Q: The target is a RusA family crossover junction endodeoxyribonuclease from Nocardiaceae: MTRSGTTYTLDIPHERPPMTANDQRRATWPQVRVAKSRTASDVAWMARQAKLQPIPGPVRVTVTWWAPNARRRDPDCLGPWCKAALDALVSCGVLVDDSSRFVLSVTQEIRLDRENPRITITLEPEEGDHA

The starting binder is this nanobody: QVQLQESGGGLVQAGGSLRLSCAKSGRSFPRYAMGWFRQAPGKEREFVAAIQHSGDSTNYADSVKGRFTILRDKGMNTAYLQMNSLEPEDTAVYYCAAAYVFSSDLRFFQFWGQGTQVTVSS

Where do they meet?

A: Every structure here is predicted, and every outcome is computed from its interface, not measured. With residues numbered sequentially along each chain, the nanobody's CDR3 lies along the target's Thr6 to Leu10, which run into a strand, and reaches a helix and loop at Met46 to Leu52. CDR1 and CDR2 face a more polar patch around target Asp11, Asp113, Asn116 and Arg118.

Q: What does H53W do to the nanobody?

A: It is expected to reduce affinity greatly. His53 in CDR2 only grazes target Asp11 and Asn116, and with tryptophan the binder cannot be placed reliably. The larger ring may not fit the loop as it stands. The starting sequence remains the working design, on which mutants are built.

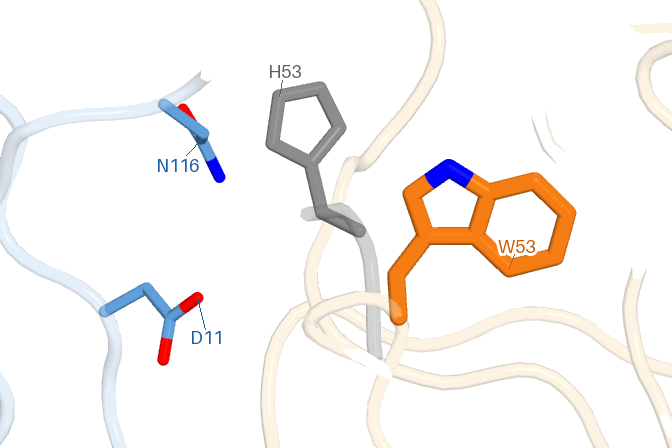
H53W beside target Asp11 and Asn116, with the old side chain gray, the new one orange and target residues blue. Throughout, dashed lines are the polar contacts of just the one model drawn; the text goes by what most predictions agree on, which may be fewer bonds.

Q: And D56T?

A: This mutant ranks higher and becomes the working design. Asp56 in CDR2 forms a salt bridge with target Arg118 but sits near the negative Asp113. Neutral threonine hydrogen-bonds to Asp113 and rests against target Trp66. Relief of the repulsion plausibly outweighs losing the bridge and a hydrogen bond from binder Arg31 to target Asn116.

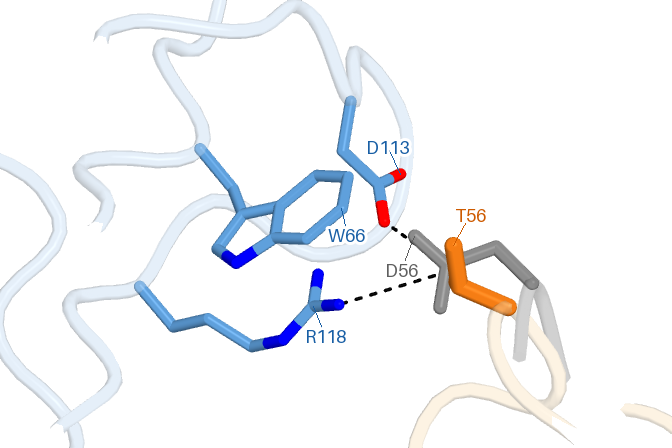
D56T among target Trp66, Asp113 and Arg118.

Q: What about Y100I with F102T?

A: The pair is predicted to be very damaging. In CDR3, Tyr100 covers target Met46, Gln49 and Ala50, while Phe102 lies against target Thr9 and shares a backbone hydrogen bond with it. The mutant has no dependable placement, perhaps because small branched side chains cover less surface than rings.

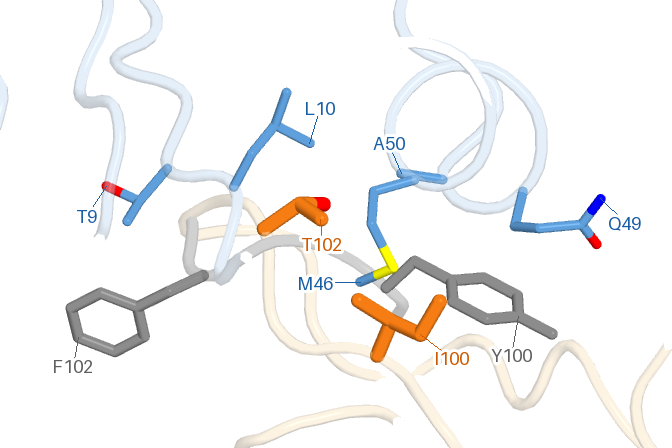
Y100I and F102T near target Thr9, Met46, Gln49 and Ala50.

Q: How do S54T, T56A, F108L and Q110F fare together?

A: They rank far lower. In the working design, Ser54, Thr56 and Gln110 hydrogen-bond to target Arg118, Asp113 and the Gln49 backbone respectively, and Phe108 meets target Thr6, Tyr8 and Leu52. Alanine and phenylalanine side chains cannot form such bonds, but the mutant's position is uncertain and no one replacement can be blamed.

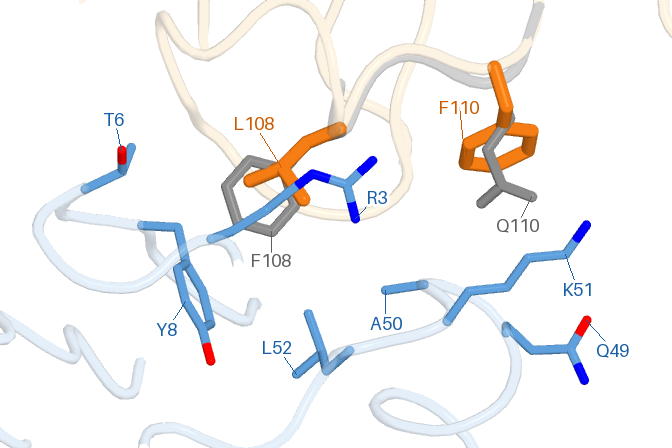
Q110F and F108L, overlaid on the earlier pose, near target Tyr8, Gln49, Lys51 and Leu52.

Q: What of R31F with F102E?

A: That binder is much less likely to bind, by the model. Arg31 in CDR1 contacts target Pro13 and Met46, and Phe102 contacts target Thr9. No convincing complex emerges after the change. Removing a positive charge and adding a negative one may suit the area around target Asp11 poorly.

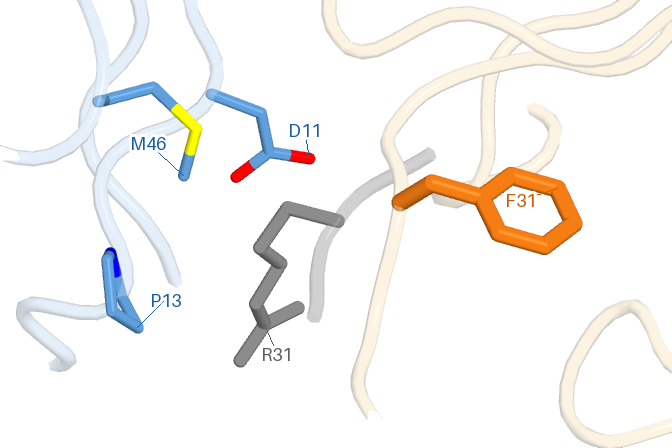
R31F, overlaid on the earlier pose, by target Asp11, Pro13 and Met46.

Q: And R31N, V101H, D105W and Q110H?

A: This set is expected to hurt badly. Besides altering the binder's Arg31 and Gln110, it enlarges Val101, which nestles against target Tyr8 and Leu10, and Asp105, which skims target Thr6. Polar histidine may fit valine's hydrophobic spot poorly, though without a trustworthy structure the cause stays open.

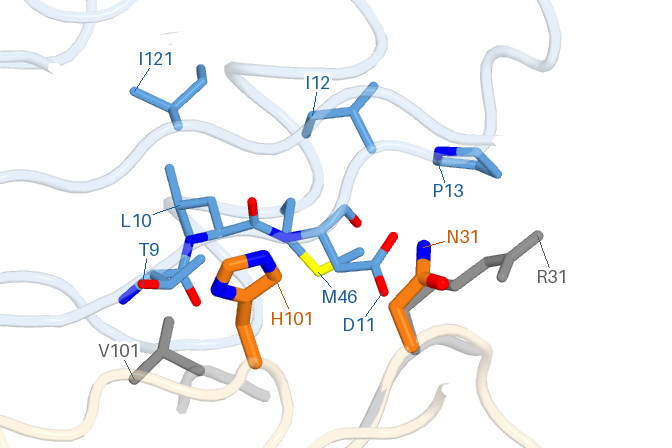
V101H and R31N, overlaid on the earlier pose, near target Leu10, Asp11, Pro13 and Met46.

Q: What happens with S54A and F108I?

A: They are expected to enhance affinity, and both enter the working design. Ala54 stays against target Asn116 but gives up serine's hydrogen bond to Arg118. Of phenylalanine's target partners, Ile108 keeps only Leu52. Meanwhile binder Val101 gains target Ala50 and Leu52, and binder Asp105 hydrogen-bonds to target Tyr8. CDR3 may be settling more closely, offsetting the loss of Arg31's contact with target Met46 and Thr56's bond to target Asp113.

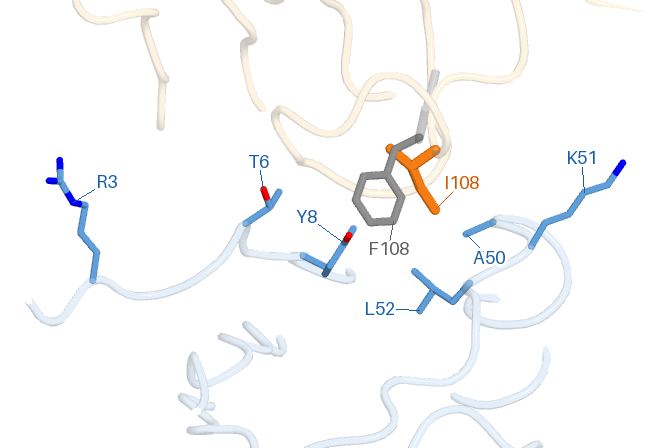
F108I among target Thr6, Tyr8, Ala50 and Leu52.

Q: How about A54L with F102N?

A: The mutant ranks far lower. Leu54 reaches target Arg118 as well as Asn116. Asn102 preserves the backbone bond to target Thr9 but loses the ring's packing there. Either that loss or a greasy leucine in a polar patch could be responsible.

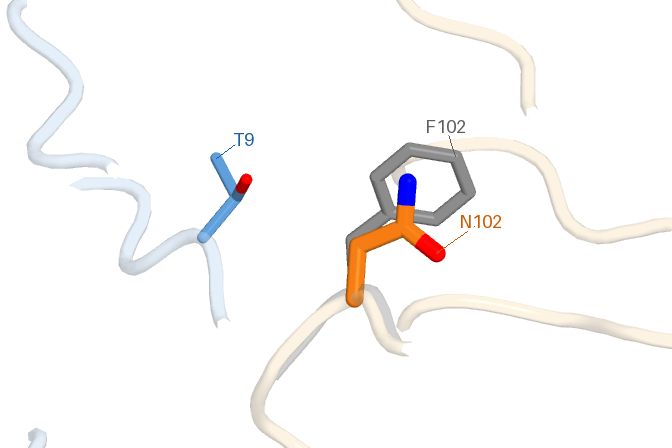
F102N beside target Thr9.

Q: What do R31K and Y100N do?

A: Together they are expected to reduce affinity sharply. In the working design, Arg31 forms a salt bridge with target Asp11 and touches Pro13, while Tyr100 lies on the target helix. Lysine keeps the charge but has a different reach and shape, and asparagine offers no ring. Either could matter, since the model finds no settled arrangement for this mutant.

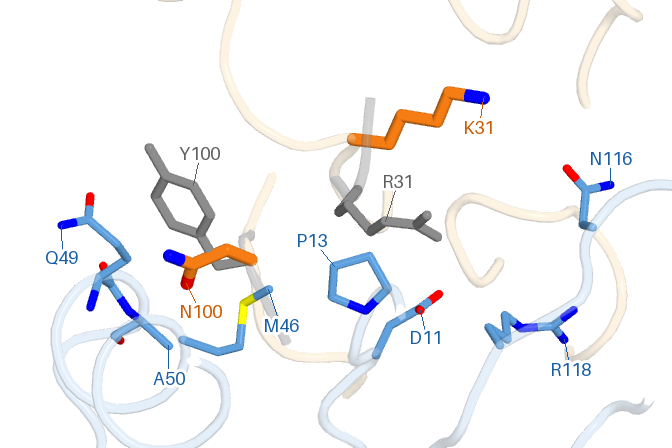
R31K and Y100N, overlaid on the earlier pose, near target Asp11, Pro13, Met46, Gln49 and Ala50.

Q: And T56Q with S104H?

A: Binding becomes far less likely, by the model. Thr56 now hydrogen-bonds to target Arg118, and Ser104 only brushes target Thr6. The longer glutamine might overshoot threonine's partner, but the mutant's placement is too uncertain to tell.

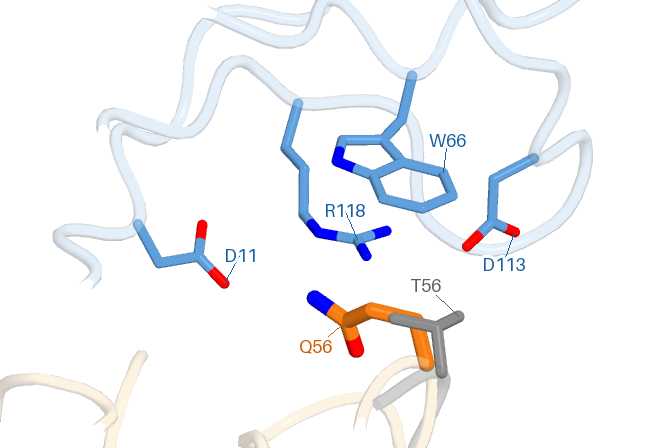
T56Q, overlaid on the earlier pose, near target Trp66, Asp113 and Arg118.

Q: What about F102Y alone?

A: It is predicted to be strongly damaging. Tyrosine keeps both the backbone bond and the packing with target Thr9, so the local contacts don't explain this. Elsewhere, binder His53 loses a hydrogen bond to target Asp11, which may contribute.

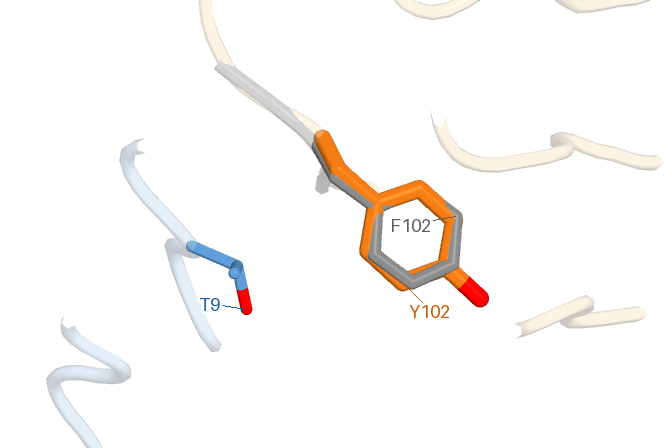
F102Y beside target Thr9.

Q: And F102Y combined with A54L?

A: This also ranks far below the working design. There, Ala54 touches target Asn116 and Phe102 pairs with target Thr9, whereas the mutant yields no reliable complex. Both mutants carrying Leu54 fare badly, though neither isolates it.

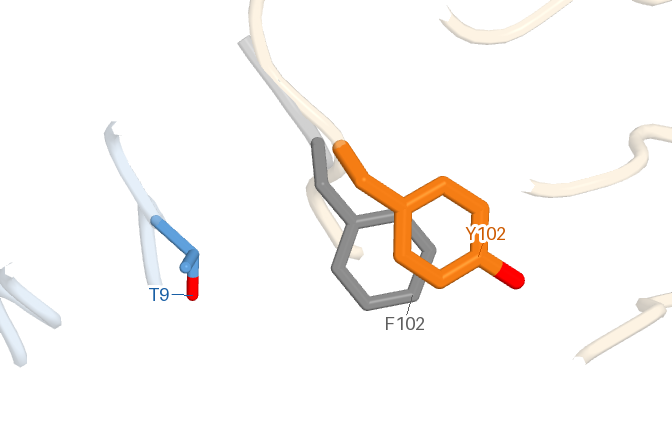
F102Y next to target Thr9.

Q: How do Y100M, S103K, S104T and D105G fare?

A: They are expected to hurt a great deal. Tyr100 covers the target helix, Ser103 hydrogen-bonds to the target Thr7 backbone, Ser104 skims target Thr6, and Asp105 bonds to target Tyr8. Changing all four leaves the binder without a credible position, possibly because several CDR3 supports disappear at once.

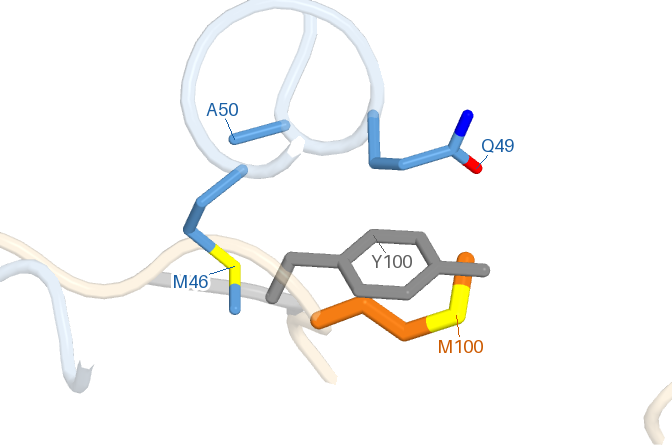
Y100M, overlaid on the earlier pose, by target Met46, Gln49 and Ala50.

Q: What does P30S do?

A: It ranks far lower. Neither proline nor serine at this CDR1 position contacts the target consistently, so any effect is probably indirect. Binder Thr56 does lose its hydrogen bond to target Arg118, which hints at a shift in how the loops sit.

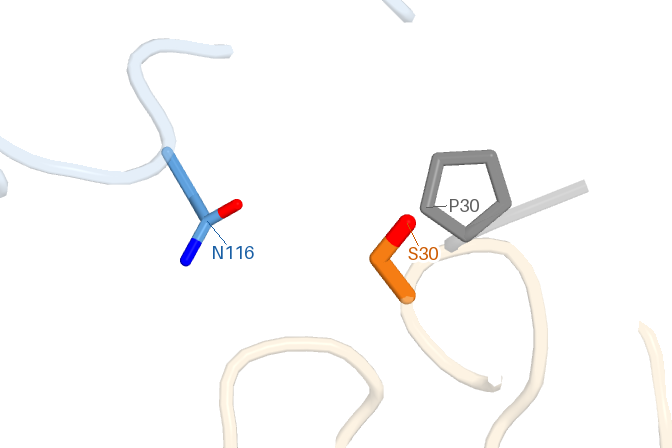
P30S near target Asn116, with the old binder overlaid on the new pose.

Q: And Y100W with D105L?

A: A large reduction in affinity is expected. Tryptophan puts a bulkier ring where Tyr100 meets target Met46, Gln49 and Ala50, and leucine cannot reproduce Asp105's hydrogen bond to target Tyr8. Both are plausible causes, but the predicted complex is too doubtful to separate them.

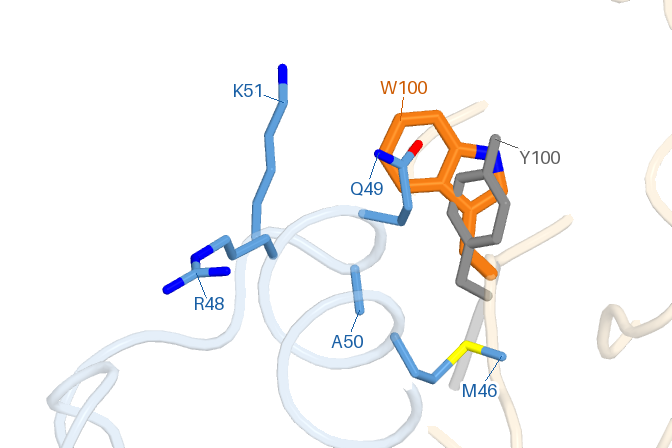
Y100W, overlaid on the earlier pose, near target Met46, Gln49 and Ala50.

Q: What happens with H53W, F102Y, S103T and I108M?

A: The combination is predicted to be advantageous and becomes the working design. Met108 keeps isoleucine's contact with target Leu52 and adds Tyr8. Thr103 retains serine's bond to the target Thr7 backbone and its contact with Tyr8, and Tyr102 holds target Thr9 as phenylalanine does. Trp53 gives up histidine's bond to target Asp11 and finds no lasting partner, but the backbone of binder Ala54 gains a bond to target Asn116. Thr56 loses its bond to target Arg118, and Tyr100 its contact with target Met46.

H53W and F102Y each rank far lower alone, so their effects evidently depend on the surrounding sequence. The flexible methionine may improve packing, but no single replacement can take the credit.

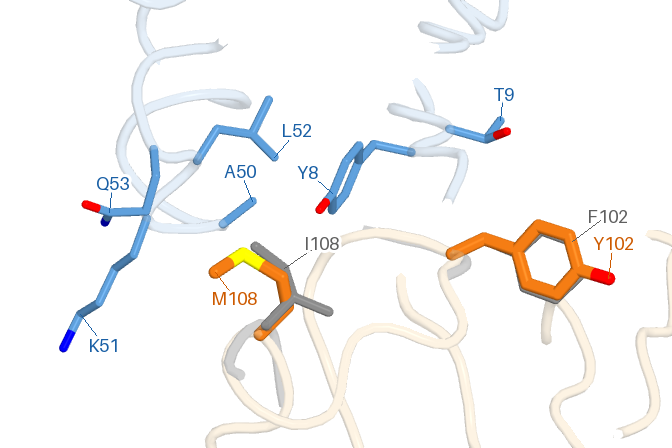
I108M and F102Y among target Tyr8, Thr9, Ala50 and Leu52.

Q: And P30S with Q52D?

A: This mutant is more likely to bind, by the model, and both replacements are kept. Gln52 in CDR2 only grazes target Thr9, Asp11, Arg118 and Thr120, whereas Asp52 forms a salt bridge with Arg118. Binder Trp53 now lies against target Asp11, Asn116 and Arg118, though Ala54's backbone bond to Asn116 goes. Ser30 still has no regular partner. The new charge pair is a plausible explanation, although Q52D never appears alone.

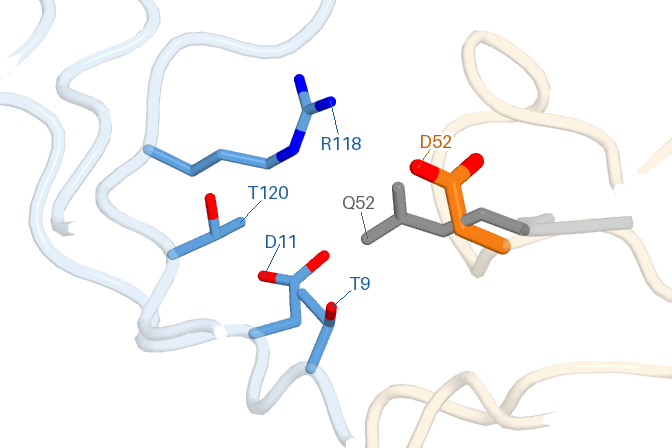
Q52D among target Thr9, Asp11, Arg118 and Thr120.

Q: Which design comes out best overall?

A: That last mutant, which ranks far higher than the start and has a confidently predicted interface. It carries P30S, Q52D, H53W, S54A, D56T, F102Y, S103T and F108M, and its sequence is: QVQLQESGGGLVQAGGSLRLSCAKSGRSFSRYAMGWFRQAPGKEREFVAAIDWAGTSTNYADSVKGRFTILRDKGMNTAYLQMNSLEPEDTAVYYCAAAYVYTSDLRMFQFWGQGTQVTVSS

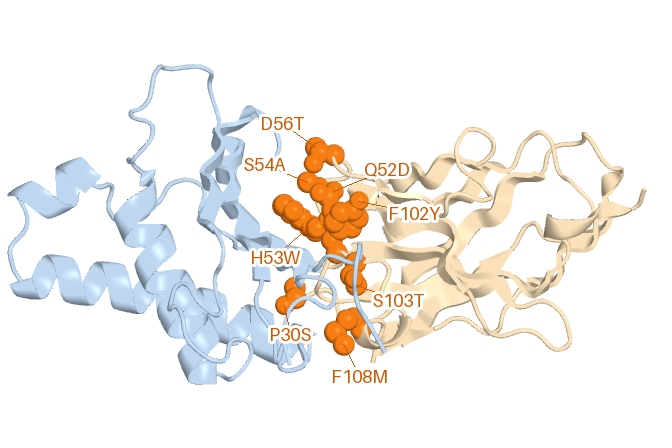
The whole final complex, with the target pale blue, the binder pale orange and side chains that differ from the start as orange spheres.

Q: So what does this target want from a binder?

A: The predictions favor a CDR3 that follows the target strand, with an aromatic residue at 102 pairing its backbone with target Thr9, a small hydroxyl side chain at 103 bonding to the target Thr7 backbone, and Asp105 bonding to target Tyr8. Hydrophobic Val101 and Met108 cover the patch around target Tyr8 and Leu52, while Tyr100 and Gln110 hold the end of the helix.

On the polar side, they favor complementary charges, with Arg31 facing target Asp11 and Asp52 facing target Arg118. Small neutral side chains suit binder positions 54 and 56, and Trp53 packs there in the final sequence.

They disfavor a negative charge at 56, near target Asp113. Every mutant that replaces Arg31 or Tyr100, removes the ring at 102 or puts leucine at 54 ranks far lower, although each carries other replacements too. Avoid assuming that effects add up, since H53W, F102Y and P30S are each predicted to be damaging alone, yet all belong to the best design.